Target, the CRISPR type III-B/RAMP module-associated protein Cmr5 from Cyanophyceae (possibly a single domain of it): MSLDLGDPRAITQPVYEALNGLRSAYNVARDKGQIKAEDYQKRLREQKSQTQELYTFLATWGLMRLRAEEMSRNDWEKPPAEIPLFQRAKKNQEGKREAISCFFECLEKVAKVNNLASEKGIETLNQLKSEDYIGLTGIALAVAKEFSFWADAIYPDIKGGESE

Starting design, an 80-residue minibinder: SSAEDRALERVYEEAKAEFEEQNAKYARKIREARERGDSEEEIRKLERFRRYFRTSFEIIKELLEELKRQLAAARAAAQQ

This is the structural model for those sequences.
Amino acid sequence: MSLDLGDPRAITQPVYEALNGLRSAYNVARDKGQIKAEDYQKRLREQKSQTQELYTFLATWGLMRLRAEEMSRNDWEKPPAEIPLFQRAKKNQEGKREAISCFFECLEKVAKVNNLASEKGIETLNQLKSEDYIGLTGIALAVAKEFSFWADAIYPDIKGGESE
Amino acid sequence: SSAEDRALERVYEEAKAEFEEQNAKYARKIREARERGDSEEEIRKLERFRRYFRTSFEIIKELLEELKRQLAAARAAAQQ
Repeated sequence: MSLDLGDPRAITQPVYEALNGLRSAYNVARDKGQIKAEDYQKRLREQKSQTQELYTFLATWGLMRLRAEEMSRNDWEKPPAEIPLFQRAKKNQEGKREAISCFFECLEKVAKVNNLASEKGIETLNQLKSEDYIGLTGIALAVAKEFSFWADAIYPDIKGGESE
Repeated sequence: SSAEDRALERVYEEAKAEFEEQNAKYARKIREARERGDSEEEIRKLERFRRYFRTSFEIIKELLEELKRQLAAARAAAQQ
């Protein structure tokens, strides 16, 4: 499985839309007084940090480990429609979970692999033929690199996201 | 703020530098492939990669302009 590199809209646009959308939801919550300033800052710092680390994590540990990392930080069930994003989980580092979830939703769209971003994501990865898993990993690395590129543009006011 | 403007400028300059590097790299690869007498199919493949990097830079410029408009709108709203 390989991505057609003749049209960069296949990666750049979806990645931009995914990250910009995630941050915009938090900006709306802030503007409506639905999140405390320190929680807003903490979530965005976690999002930026994880976004910048996606490529290295994938290159080191692989897709299966990254999918499991997202699941270990929270319940995977999607919240009811009217629950604000910042109220979905109470576990530590929710912003990092959100960035990984955003990445898999984007990867599912880009690679056109059904049920990758859902709670069935581990099963989906386990059932891929080796050639398809390797191809998906190549696409995932390209998507992760694009995420890292956009991190400074989407989170220009957030100083988190550096190692240590 | 000016920090946000500088961050967007840095991202633009990074994208421009990457495009200039890849464009020159593939221009060289195409020249060398023609000198070797490589097939037209191989040359078209290299030309496709070169176009990819140009198109990618054009898209990034459009999206950065969209972010700039969003920042300007947010600043205007804060002043009302």

The site on the target was mostly helical, with an aromatic and aliphatic surface formed by Y16, F149, W150, A153 and I154, bordered by the acidic E146 and D152. It extended to the target's L5–R9 stretch on one side and its loop residue P156 on the other. The binder's first helix, including A7, V11 and A15, lay against target F149–P156. Its second helix, from F49 to L67, ran from target L5 past P8 to Y16 and W150.

All structures and binding effects described here were computed, and none was measured.

## Step 1: S56D

The predicted binding verdict for S56D in the binder was a large improvement. The serine, on the second helix, had only rested against target P8. The aspartate kept that contact and added a hydrogen bond to target T12, whose hydroxyl is a natural partner for a carboxylate. That bond may explain the gain, which came despite the new negative charge sitting near target E146. S56D entered the parent sequence, the best design so far and the basis for the next step.

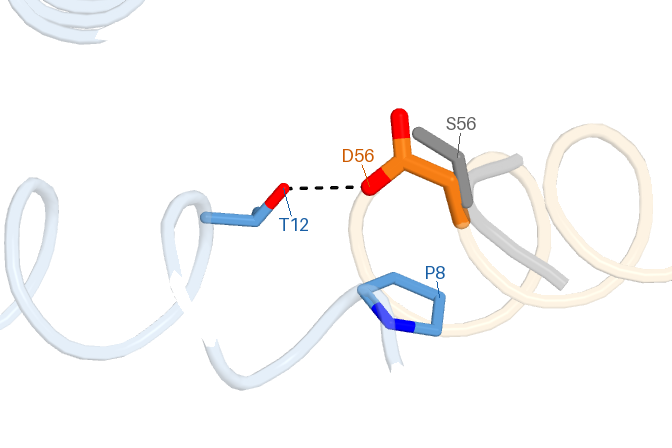
S56D is shown with target P8 and T12, with the old side chain in gray, the new one in orange and target residues in blue. The close-ups each come from a single predicted structure, whose polar contacts are dashed; the text counts only contacts that most of the models share.

## Step 2: I60K

As for I60K, the binder ended up binding better in the prediction. One turn along from D56, the isoleucine had packed against target F149 and W150. The lysine gave up W150, but lay against target T12 and F149 and formed a salt bridge with E146. Lysine plausibly suited this border because its carbon chain could cover an aromatic ring while its tip reached an acid, perhaps also easing the repulsion between that acid and binder D56. Elsewhere, binder L63 picked up target Q13, while binder E14 and L67 lost target F149 and W150, respectively. I60K was carried forward.

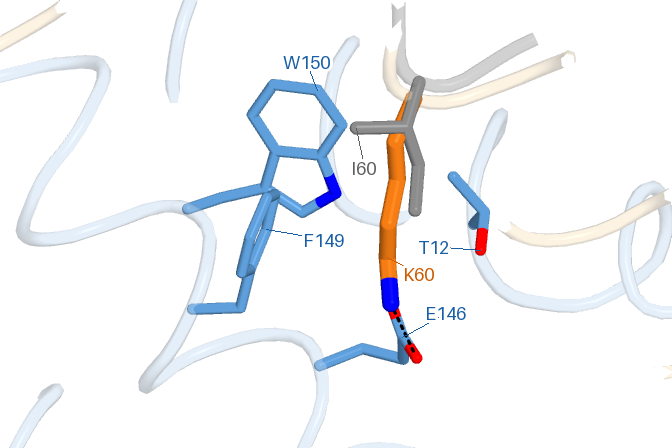
I60K is shown with target T12, E146, F149 and W150.

## Step 3: V11N

With V11N, the binder was predicted to hold the target less firmly. The valine, on the first helix, had nestled among target F149, D152 and A153. The asparagine made a hydrogen bond to the backbone of F149 and still touched F149 and A153, but no longer packed against D152. A short polar side chain may have covered this patch too poorly for the new bond to compensate. The parent sequence kept V11.

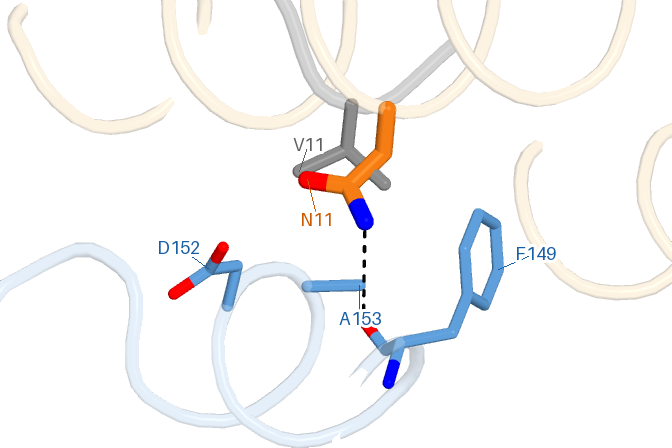
V11N is shown with target F149, D152 and A153.

## Step 4: L67F

The computed verdict for L67F was that binding held steady. The leucine, late in the second helix, had touched target Y16, A153 and I154. The phenylalanine kept Y16 and I154 but lost A153, while binder L8 gained contact with target P156. Either hydrophobic side chain seemed able to serve here, with no evident benefit from the larger ring. The mutation was not retained.

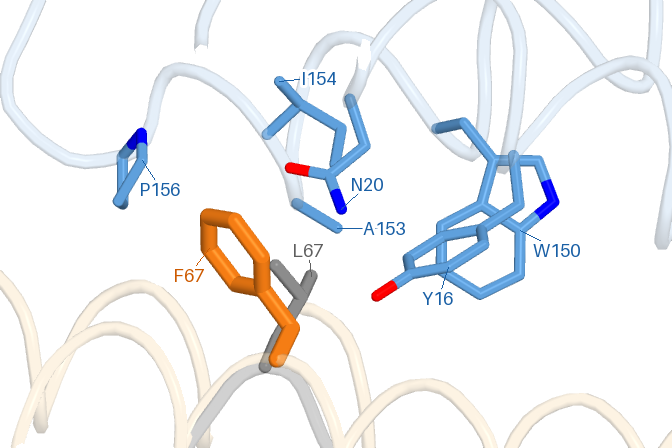
L67F is shown with target Y16, N20, W150, A153, I154 and P156.

## Step 5: A15I

As for A15I, the modelled binder ended up binding worse. Both alanine and isoleucine at this first-helix position packed against target F149, so the extra bulk found no new partner. Elsewhere, binder D56 lost its hydrogen bond to target T12 and binder L63 lost target Q13, although binder Q70 gained a hydrogen bond to target Y16. The branched side chain may have nudged the binder out of its earlier fit. A15 stayed in the parent sequence.

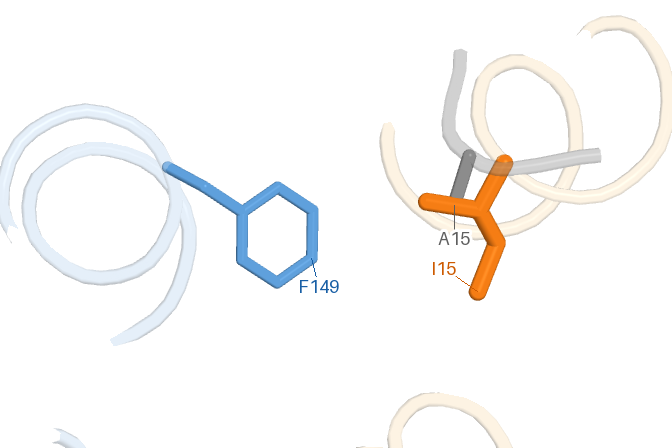
A15I is shown with target F149.

## Step 6: L71Y

With L71Y, the binder was expected to hold the target more firmly. The leucine, toward the end of the second helix, had made no consistent contact with the target. The tyrosine reached target P156 and hydrogen-bonded to the backbone of A153 and I154. Backbone carbonyls at the end of a helix often lack partners, so a hydroxyl carried on a long ring that could also lie against proline was a plausible match. Binder E4 also moved out of contact with the like-charged target D157. L71Y joined the parent sequence.

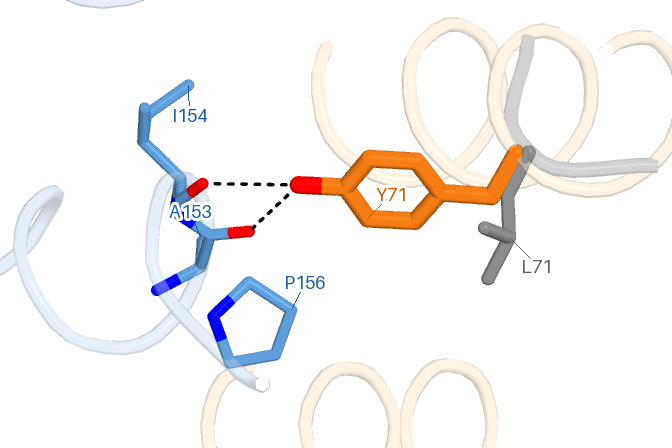
L71Y is shown with target A153, I154 and P156.

## Step 7: E14Q

For E14Q, the verdict was essentially no change in predicted binding. The glutamate, on the first helix, had sat near the like-charged target D152. Glutamine removed that pairing and packed against target F149. Both changes looked favorable, so the contacts did not explain the lack of a gain. The parent sequence kept E14.

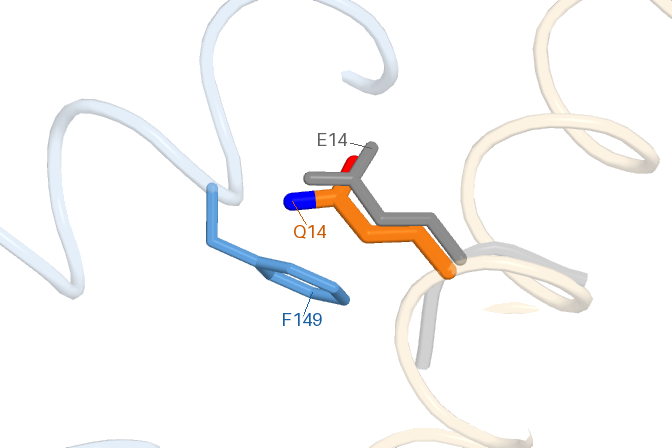
E14Q is shown with target F149.

## Step 8: L64W

As for L64W, the binder ended up binding far worse in the model. The leucine, on the second helix, had packed against target W150, whereas the much larger tryptophan only grazed it. Binder Y52 also lost target D7, and binder E4 again came near target D157. The indole probably could not fit the space that leucine had filled, disturbing the interface beyond its own position. The mutation was discarded.

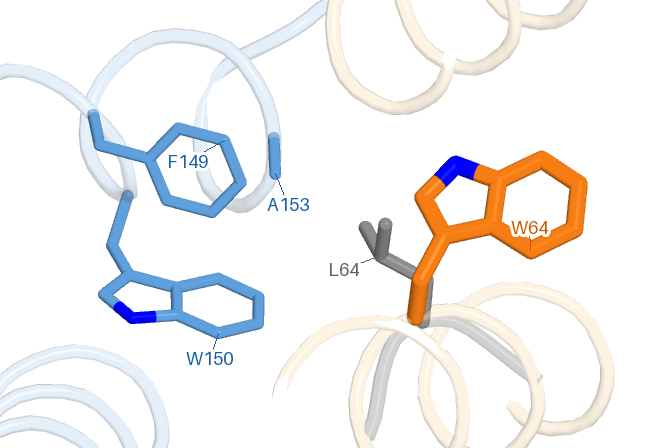
L64W is shown with target F149, W150 and A153.

## Step 9: A3E

With A3E, the binder was predicted to hold the target about as firmly as before. Neither the alanine nor the glutamate, near the start of the first helix, made lasting contact with the target. The added charge apparently lay too far from the interface to matter. The parent sequence was unchanged.

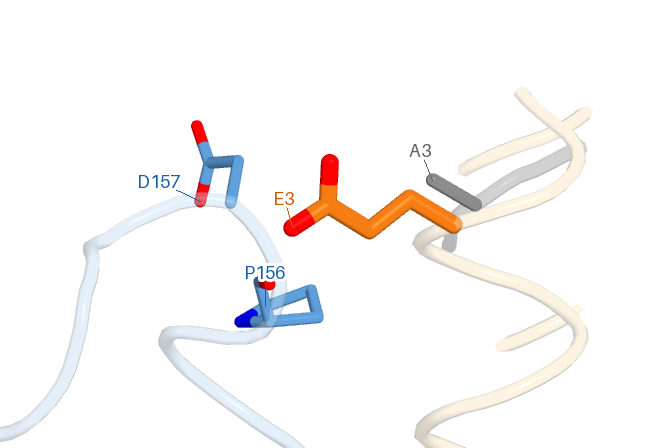
A3E is shown with target P156 and D157.

## Step 10: E18L

The modelled verdict for E18L was that binding stayed about level. The glutamate, on the first helix, had only brushed target K145, and the leucine found no stable partner. Binder L63 also lost contact with target Q13. Although glutamate and lysine carry opposite charges, their glancing encounter seemed to have contributed little. E18L was not carried forward.

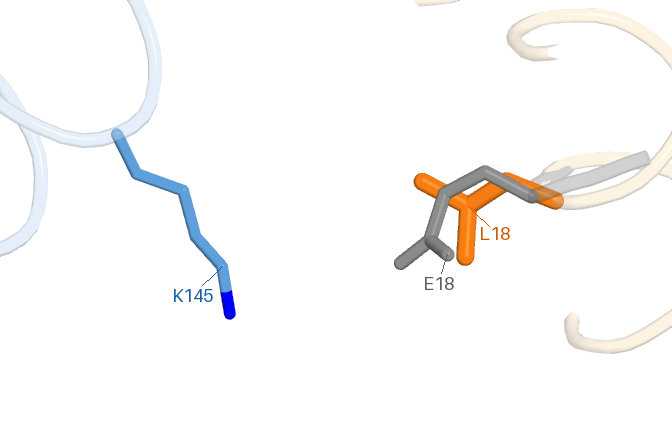
E18L is shown with target K145.

## Step 11: E4D

As for E4D, the binder ended up with much the same predicted binding. Both acids packed against target P156 from the start of the first helix, and the shorter aspartate also sat near the like-charged target D157. Any repulsion at this edge of the interface appeared to be mild. The parent sequence kept E4.

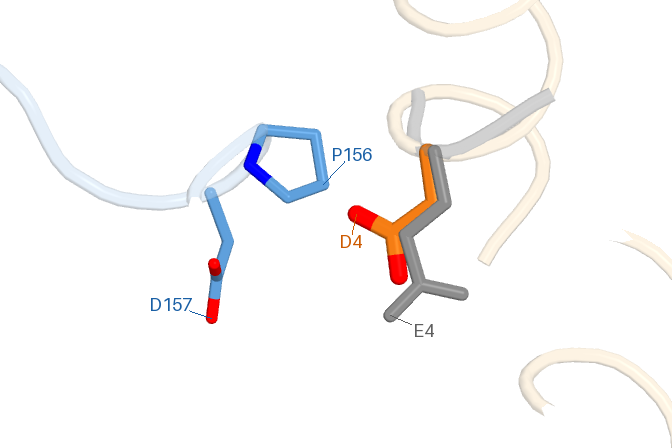
E4D is shown with target P156 and D157.

## Step 12: V11Q and I59G

With V11Q and I59G together, the binder held the target more firmly in the prediction. The glutamine preserved valine's packing against target F149, D152 and A153 and added a hydrogen bond to the F149 backbone. Asparagine had made that bond in step 3 but lost D152, so glutamine's extra methylene may have allowed both bonding and packing.

On the second helix, I59 had covered target P8, R9 and T12, while the glycine scarcely reached R9. Binder T55 gained contact with target R9, and binder Y52 lost target D7. Removing the side chain may have let the helix settle differently, but neither mutation was tried alone, so the gain belonged to the pair. Both entered the parent sequence.

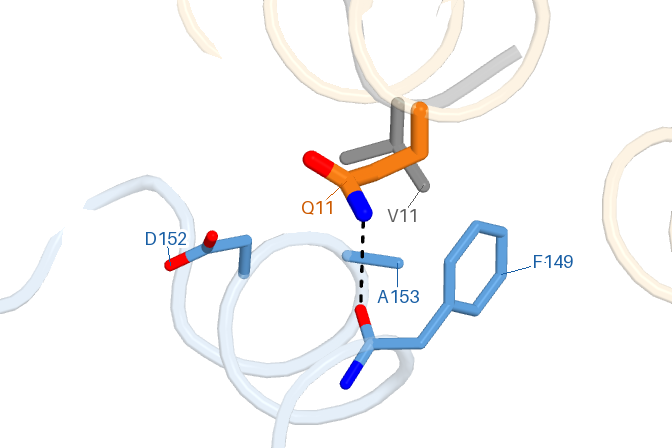
V11Q is shown with target F149, D152 and A153.

## Step 13: A7V and K60F

The predicted verdict for A7V with K60F was much poorer binding. In the parent sequence, binder A7 had rested against target P156, and binder K60 had paired with target E146 while lying against F149. The variant could not be placed reliably on the target, so its contacts were unknown. Phenylalanine could not have kept the salt bridge, and valine might have crowded P156, but the two effects could not be separated. Neither mutation was kept.

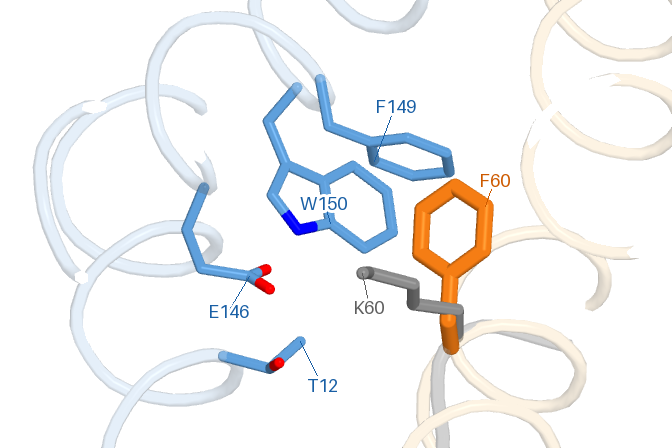
K60F is shown with target T12, E146, F149 and W150, with the variant laid onto the earlier design's pose.

## Step 14: R48G

As for R48G, the binder was computed to bind about as well as before. The arginine, on the second helix, had no persistent contact with the target, and the glycine came only marginally into contact with target L5. The side chain therefore seemed dispensable for the interface, though glycine generally makes a helix less stable. The parent sequence retained R48.

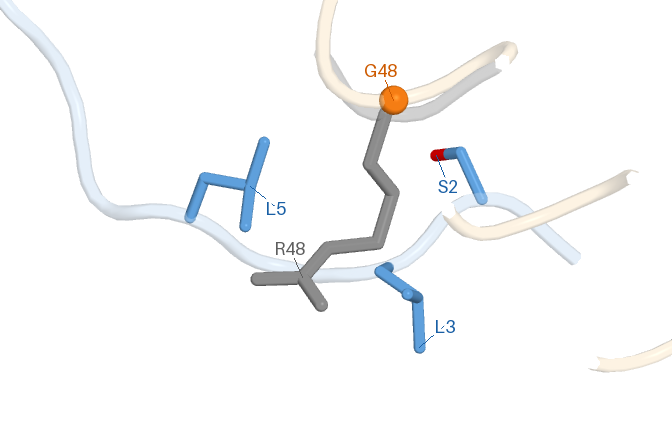
R48G is shown with target S2, L3 and L5.

## Step 15: K60G and L63F

With K60G and L63F, the binder was predicted to hold the target far less firmly. Binder K60 had engaged target E146 and F149, and binder L63 had fitted against target Q13, Y16 and W150. No dependable binding arrangement emerged for the variant. Glycine removed both the charge and the packing surface of lysine, while phenylalanine may have been too bulky for leucine's place. The loss of K60 was shared with step 13 and was a plausible cause, though neither step isolated it. Both mutations were dropped.

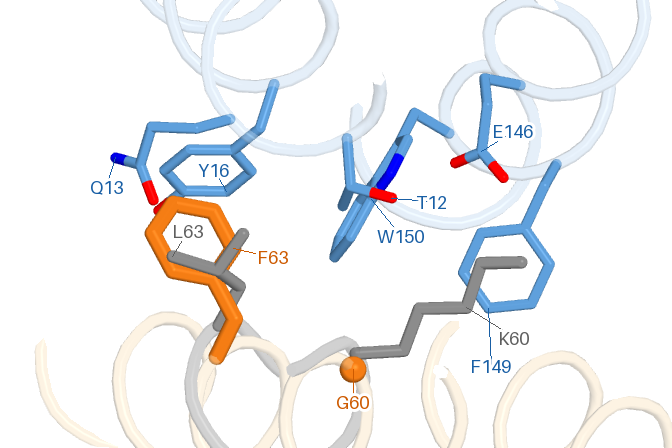
L63F and K60G are shown with target T12, Q13, Y16, E146, F149 and W150, with the variant laid onto the earlier design's pose.

## The final design

The best design came from step 12 and carried V11Q, S56D, I59G, I60K and L71Y: SSAEDRALERQYEEAKAEFEEQNAKYARKIREARERGDSEEEIRKLERFRRYFRTDFEGKKELLEELKRQYAAARAAAQQ

It was predicted to bind far better than the starting design, with a confidently modelled interface. Binder Q70 formed a hydrogen bond to target N20 in this model. The bond between binder D56 and target T12 was no longer present, so the explanation for the gain in step 1 remained tentative.

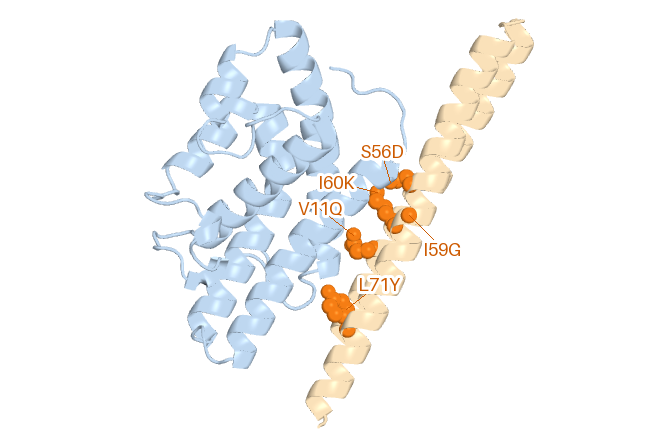
The whole final complex is shown with the target in pale blue, the binder in pale orange and the side chains that differ from the start as orange spheres.

## What this target wants from a binder

The predictions favored a hydrophobic center of moderately sized side chains, with binder L63, L64 and L67 covering target Y16, W150 and A153, and a small A15 against target F149. Binder F49, Y52 and T55 covered the target's L5–R9 stretch throughout, though they were never varied.

Around that center, the predictions favored polar side chains that could also pack. These were aspartate at binder position 56 beside target P8, lysine at 60 spanning target F149 and E146, and tyrosine at 71 reaching the backbone of target A153 and I154 next to P156. Glutamine at binder position 11, bonded to the target F149 backbone, was favored in combination with glycine at 59.

The changes to avoid, by these predictions, were extra bulk at binder positions 15 and 64 and the short asparagine at 11. Replacing K60 also looked risky, although that was tested only alongside other mutations. The substitutions tried at binder positions 3, 4, 14, 18, 48 and 67 made little difference to predicted binding.